# Shaping a nanobody against a Flavobacteriaceae lumazine-binding protein

Our target is a lumazine-binding protein from Flavobacteriaceae: MKYTLLFFSMFISTLSISQESLSTANGKIIVGIFMNGYQAGDTLKMKSVMHPNMTMQRAYLSEEQENLLLYIKSSDLLNYAANAGKKLVWEEKLTDYIVNSDGNIAHIWVSYEYYKDGKFNHCGANSFTLVYTDESWKILNIIDSIRIGSCNKE

Our starting binder is this nanobody: EVQLVESGGGLVQPGRSLTLSCAASGFISDKVIMGWYRQAPGKQRELVAAILSKYEYYADSVKGRFTISRDNAKNSIYLQMNSLRPEDTALYYCARARPRGSGGDEFYWGQGTQVTVSS

Modelled complex:
């Protein structure tokens, strides 16, 4: 068994790339721009923070008590947002944010309450995955989860 | 190092308007979040408005009264403050987001411009 040459090129030190991360404040602003666009039906505003290949899923409990996963195309989400103002008044109020980031990826957990016609309807959470590409942070994936009944108040 | 210089603060009566300006010493990319924060005496600094490219975000307390805008040719952002209230009295800071923060160092800040709303 041989140890050979532990010392060649140790001097490549300091080339480590400074790994900066997404801050909580910047993450909140990015998600806020997306959600304000969604609430207003402003698809250009939504797209300004979306990765072109953004994907979305909804995790929910059916009336038959089955845990289901719905795949939502980003184009369908944009179309829904553009047309939602024609039917009813709804509002999603974001309550808490948790941001985790390492290098060029980040995750934002957002708790929310949903109101229809000014009345509480349900609560849930959004899981946002973001990537840093083309000199900006973009949302790459959203998974939302809907809970009816007691909201997380612990 | 990026330097930010605010101007346009002053003393005004309730219901009046002010426009704040912030000039940056270097190029401001459309991919960089710029914003306005404020701090009243004894309170924490709070977000007032932010802009990414041309898309705005507002705190609930100012939505509908304040408008943020960006002029890339002048390397500047603005805050139009309408229907001012005494509770808007604060030191207003221009903020430029770091592209990726490090160690809690999330923004470059200006020195602030005072807005006082009083009868």
């Amino acid at each position: 068994m041989k140890y050979t040459l532990l010392f060649f090129s140790m001097f490549i030190s300091t080339l480590s790339i400074s790994q900066e991360s997404l801050s909580t404040a910047n993450g909140k602003i990015i998600v806020g721009i997306f959600m304000n666009g969604y609430q207003a039906g402003d698809t250009l505003k939504m797209k300004s923070v979306m990765h072109p290949n953004m994907t979305m899923q909804r995790a929910y409990l059916s009336e038959e008590q089955e845990n289901l996963l719905l795949y939502i195309k980003s184009s369908d989400l944009l179309n829904y947002a553009a047309n939602a103002g024609k039917k009813l008044v709804w509002e999603e109020k974001l309550t808490d944010y948790i941001v985790n980031s390492d290098g060029n990826i980040a995750h934002i957990w957002v708790s929310y309450e949903y109101y229809k016609d000014g009345k509480f309807n349900h609560c849930g959470a959004n899981s946002f995955t973001l990537v840093y590409t083309d000199e900006s942070w973009k949302i790459l994936n959203i998974i939302d989860s809907i809970r009816i009944g007691s909201c997380n108040k612990e | 190092e990026v330097q930010l210089v605010e101007s346009g603060g002053g003393l005004v009566q309730p219901g009046r308007s002010l426009t704040l300006s912030c000039a940056a010493s270097g190029f401001i990319s459309d991919k960089v979040i710029m914003g306005w924060y404020r701090q009243a005496p004894g309170k924490q600094r709070e977000l007032v408005a932010a802009i990414l490219s041309k898309y705005e975000y507002y705190a609930d307390s100012v939505k509908g009264r304040f408008t943020i805008s960006r002029d890339n040719a002048k390397n500047s952002i603005y805050l139009q403050m309408n229907s001012l209230r005494p509770e808007d009295t604060a030191l207003y800071y221009c903020a430029r987001a770091r592209p990726r923060g490090s160690g809690g160092d999330e923004f470059y800040w200006g020195q602030g411009t005072q807005v006082t709303v009083s009868s």

The site centers on helices containing the target's Asn26, Ile29, Ile33 and Lys45, with loops and the strand residues Tyr132 and Trp137 alongside. The nanobody's CDR2 lies across the helices, CDR1 reaches Ile29 and Asp134, and CDR3 runs past Ser21, Asn26 and Tyr132. Numbering is sequential along each chain, with no antibody scheme.

Every structure and binding effect here is computed, and none is measured. Each variant is built on the best design so far, the working design, and compared with it.

## CDR2 and the target's helices

We begin with L52V and Y55L together, and the variant is predicted to bind far more weakly. In the starting nanobody, Leu52 rests against the target's Ile33, while the Tyr55 ring covers its Leu44, Lys45 and Ser48. With both side chains smaller, no reliable binding arrangement emerges. Lost surface coverage is a plausible cause, but we cannot divide the blame.

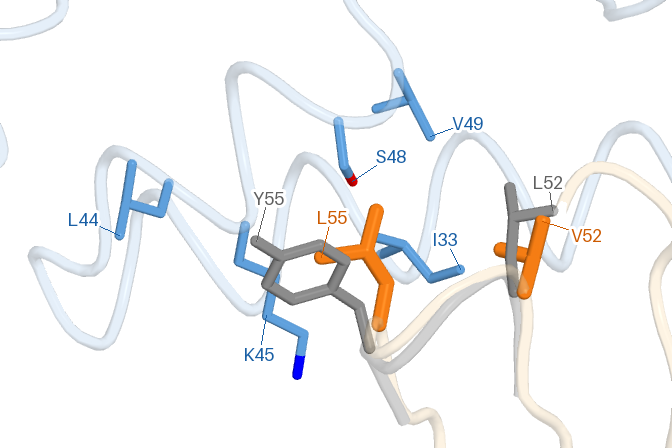
L52V and Y55L, laid onto the earlier pose near the target's Ile33, Leu44, Lys45 and Ser48, with old side chains gray, new ones orange and target residues blue. Each close-up shows one of several predicted models, with close polar atoms joined by dashes; only those that persist from model to model count as bonds in the text.

Next come E56P and E106A, a pair predicted to be beneficial. Binder position 56 hydrogen-bonds to the target's Lys45 through its backbone, and proline keeps that bond, perhaps while stiffening the loop. Glu106 leans on the target's Ser23, whereas alanine only grazes Ser23 and Asn26. The binder's Lys31 and Arg100 also lose some packing, so the contacts do not explain the gain. Both mutations enter the working design.

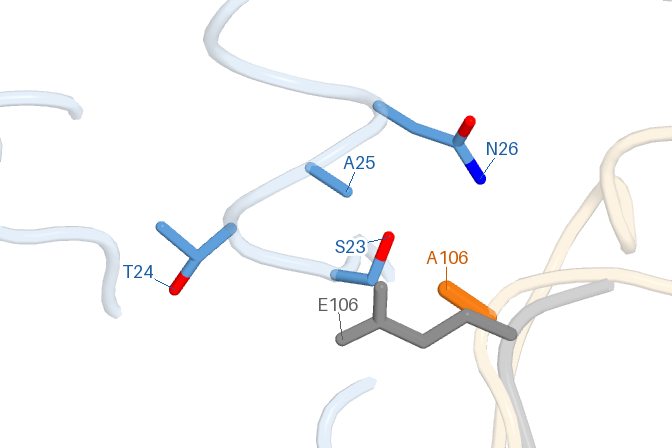
E106A beside the target's Ser23, Ala25 and Asn26.

Y57D, on its own, scores far below that design. The binder's Tyr57 now lies against the target's Ile29 and Gly32. Aspartate keeps the Gly32 contact and hydrogen-bonds to Asn36, but gives up Ile29, and a salt bridge from the binder's Lys31 to the target's Asp134 disappears. A carboxylate is costly to remove from water, and the new bond probably cannot pay for placing it on a largely nonpolar patch.

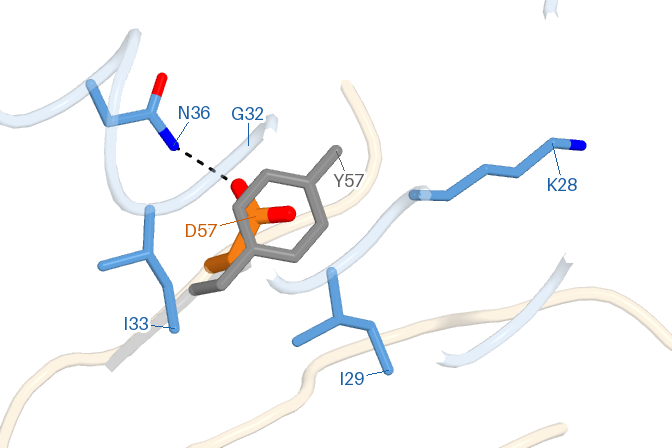
Y57D with the target's Ile29, Gly32 and Asn36.

Now take Y57L with A106E: the variant is predicted to bind more tightly. Leucine holds the target's Ile29 and Gly32 as tyrosine does, suggesting that nonpolar surface is enough here without a ring. The restored Glu106 meets the target's Ser23 and Ala25, and the binder's Arg100 regains contact with Glu20. The Lys31 salt bridge is lost here too, so that loss alone is unlikely to explain Y57D. We carry both mutations forward without knowing their separate contributions.

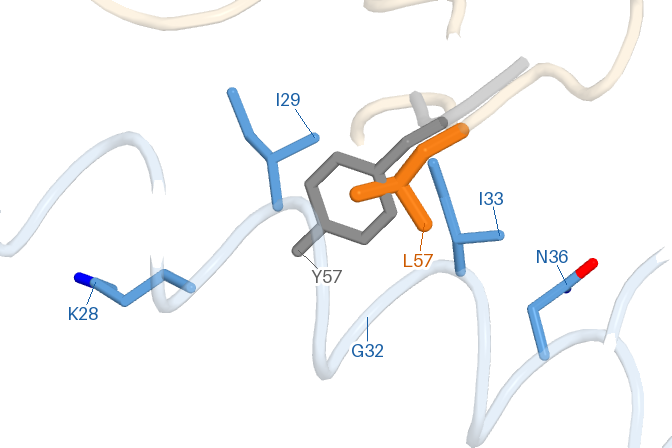
Y57L near the target's Ile29, Gly32 and Ile33.

A50Y is predicted to be strongly deleterious. The methyl group of the binder's Ala50 sits directly against the target's Ile29, and with tyrosine there the nanobody cannot be placed with confidence. The likely reading is that a large ring has no room.

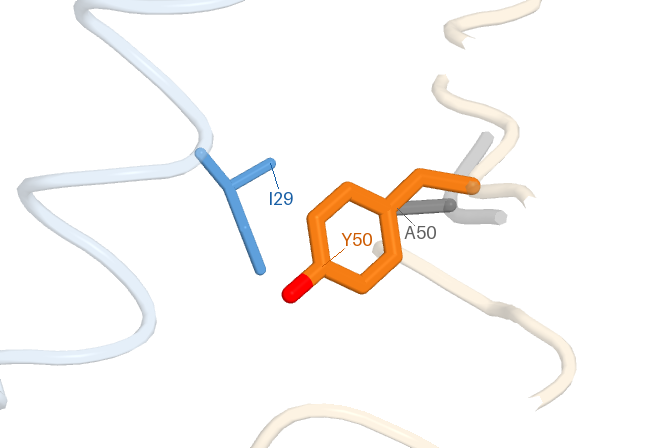
A50Y and the target's Ile29.

## The Trp137 region and the helical face

In CDR3, P99M scores above the working design. Proline only brushes the target's Tyr132 and Trp137, while methionine makes a backbone hydrogen bond to Trp137. Proline lacks an amide hydrogen and restricts the chain, so the benefit may come from freeing the backbone more than from methionine itself. Elsewhere, the binder's Lys31 recovers its salt bridge, and its Arg100 gains a hydrogen bond to the target's Asn104. We keep Met99.

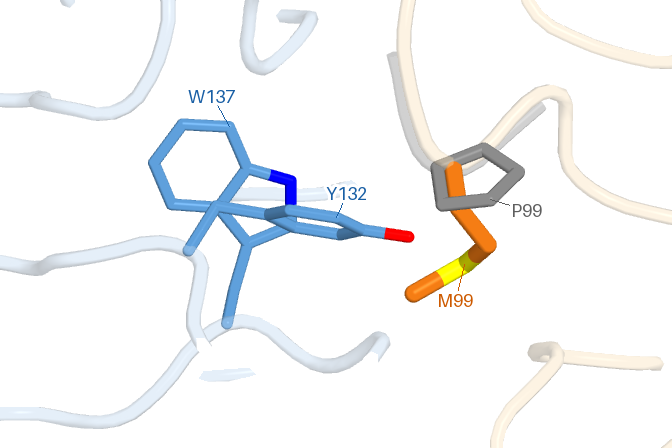
P99M beside the target's Tyr132 and Trp137.

Back in CDR2, Y55F is predicted to be neutral. Phenylalanine covers the target's Leu44, Lys45 and Ser48 just as tyrosine does. The ring therefore seems to do the work, with little help from the hydroxyl. The working design retains Tyr55.

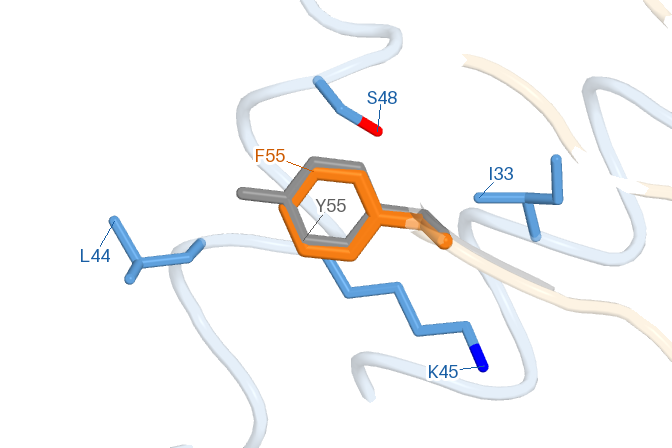
Y55F with the target's Leu44, Lys45 and Ser48.

With L57N and A97Y, the nanobody is predicted to bind much more weakly. Before the change, its Leu57 contacts the target's Ile29 and Gly32, and its Ala97 just reaches Asn26. Afterward we have no trustworthy complex to inspect. A polar amide may suit the helix poorly, a tyrosine may crowd CDR3, or both.

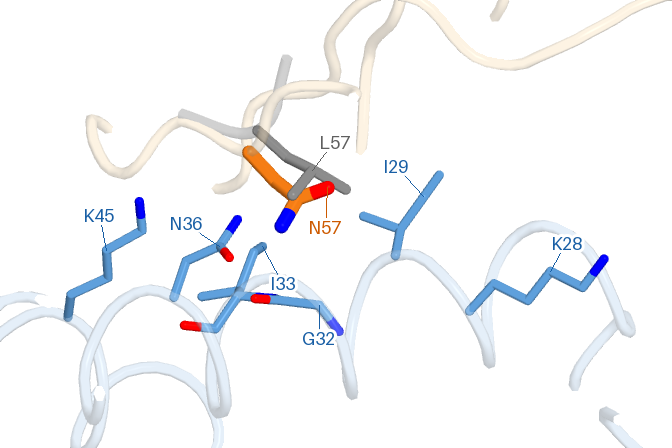
L57N near the target's Ile29, Gly32 and Asn36.

Combining P56L with A97M gives a variant that scores far below the working design. It replaces the proline whose backbone bonds to the target's Lys45 and lengthens the small side chain beside Asn26. Again the binding geometry is uncertain. Bulk at binder position 97 is common to this variant and the previous one, but neither isolates it.

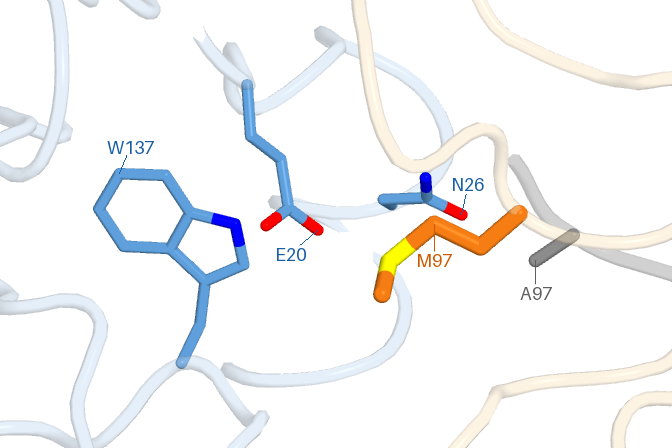
A97M among the target's Glu20, Asn26 and Trp137.

R100Y scores about level with the working design. The binder's arginine hydrogen-bonds to the target's Asn104 and lies along Tyr132. Tyrosine loses the bond but spreads across the target's Ser21, Gly103, Asn104, Tyr132 and Trp137. Broader packing apparently offsets the lost polar contact and no more, so Arg100 stays.

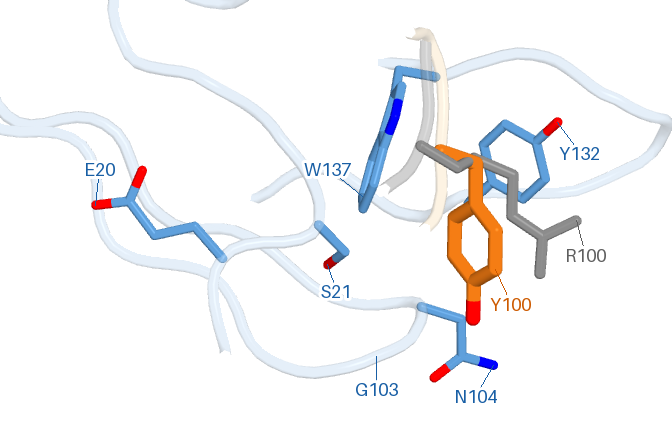
R100Y with the target's Ser21, Asn104, Tyr132 and Trp137.

The pair L57D and E106S is predicted to be highly deleterious. Aspartate once more trades contact with the target's Ile29 for a hydrogen bond to Asn36. Serine bonds to the target's Ser23, replacing glutamate's packing against Ser23 and Ala25. Notice that new hydrogen bonds need not improve a design. Given Y57D, aspartate is the stronger suspect, though serine may contribute.

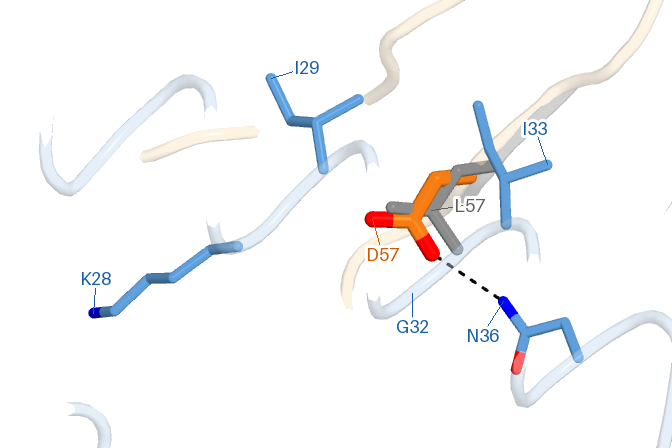
L57D beside the target's Ile29, Gly32 and Asn36.

## Around Asn26 and across both loops

A97P alone is predicted to make the nanobody bind far more weakly. Proline makes fuller contact with the target's Asn26 than alanine does, but look at its neighbors. The binder's Arg98 and Met99 lose their backbone hydrogen bonds to Asn26 and Trp137, and Arg100 loses its bond to Asn104. Met99 picks up contact with the target's Glu20, evidently too little to compensate. Proline probably bends CDR3 away from the shape those bonds require.

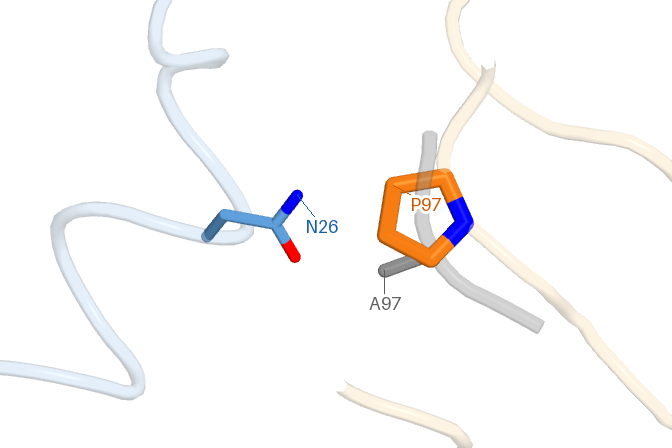
A97P and the target's Asn26.

When we combine L57T with R100H, the variant scores far below the working design. Threonine is shorter and more polar than the leucine facing the target's Ile29, and histidine may lack arginine's reach toward Asn104. No dependable model of the complex results, so either explanation remains a guess.

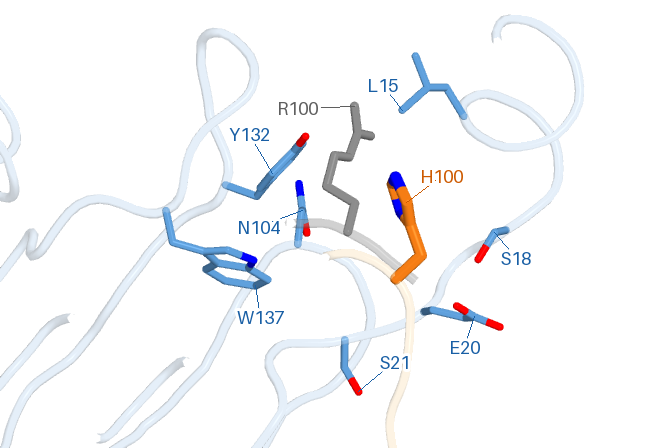
R100H near the target's Glu20, Asn104 and Tyr132.

Y55E together with M99W is predicted to be strongly deleterious. Of Tyr55's target partners, glutamate keeps only Lys45, and it brings a negative charge close to the target's Asp42. Tryptophan touches the target's Leu22, Asn26, Tyr132 and Trp137 but lacks the backbone bond to Trp137. The whole nanobody shifts, and its Arg100 leaves Tyr132. Charge repulsion, the missing ring at 55 and the bulk at 99 could each play a part.

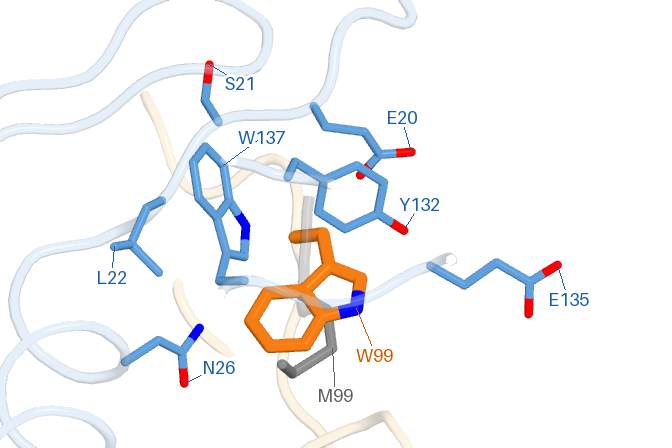
M99W among the target's Leu22, Asn26, Tyr132 and Trp137.

A variant carrying A50S and R98G is predicted to bind much more weakly. Serine preserves alanine's contact with the target's Ile29. Glycine, however, holds no stable contact: the backbone bond to the target's Asn26 goes, along with the neighboring bond from Met99 to Trp137. This points toward a loosened CDR3, although we cannot exclude a cost from serine.

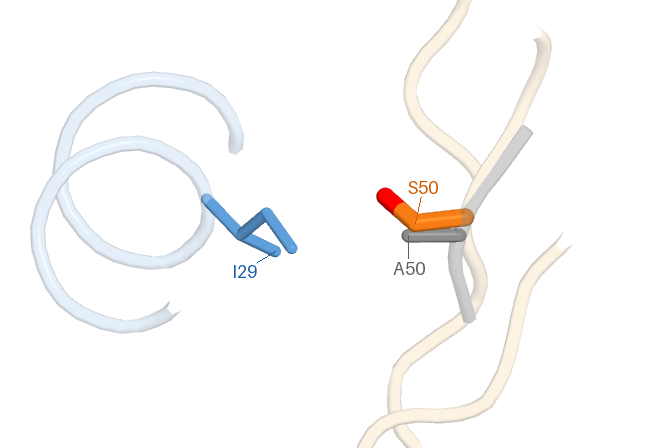
A50S and the target's Ile29.

## The whole interface

The best design overall carries E56P, Y57L and P99M, with position 106 back at glutamate, and is predicted to bind far more tightly than the start. Here is its sequence: EVQLVESGGGLVQPGRSLTLSCAASGFISDKVIMGWYRQAPGKQRELVAAILSKYPLYADSVKGRFTISRDNAKNSIYLQMNSLRPEDTALYYCARARMRGSGGDEFYWGQGTQVTVSS

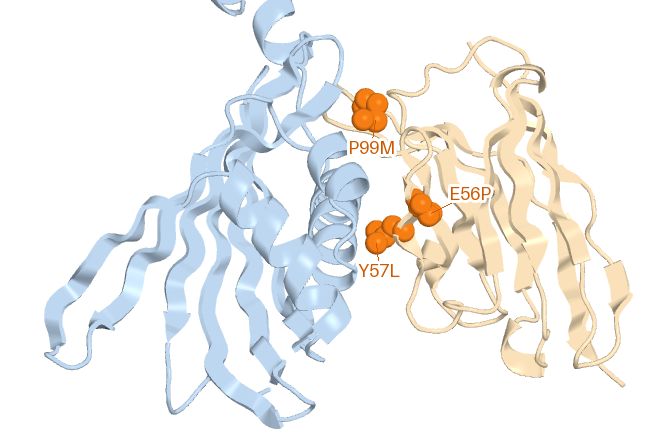
The final complex, with the target pale blue, the binder pale orange and side chains that differ from the start as orange spheres.

So what does this target want from a binder? Along its helices, the predictions favor nonpolar side chains of fitting size: a small Ala50 against Ile29, Leu57 over Ile29 and Gly32, and an aromatic ring at 55, tyrosine or phenylalanine, over Leu44, Lys45 and Ser48. The best design also has Leu52 against the target's Ile33 and Pro56 bonded to its Lys45, though neither position is tested alone.

In CDR3, the predictions favor a backbone able to hydrogen-bond to the target's Asn26 and Trp137, as it does with Ala97, Arg98 and Met99. Binder position 100 accepts arginine or tyrosine. The binder's Lys31, Ile33, Glu106 and Phe107 complete the modelled interface.

The predictions argue against a large ring at 50, aspartate at 57 and proline at 97. With less certainty, because the mutations come in pairs, they also disfavor other small polar residues at 57, bulk at 97, glycine at 98 and a negative charge at 55. Overall, they favor keeping the helices covered and the CDR3 backbone bonds intact over adding contacts at their expense.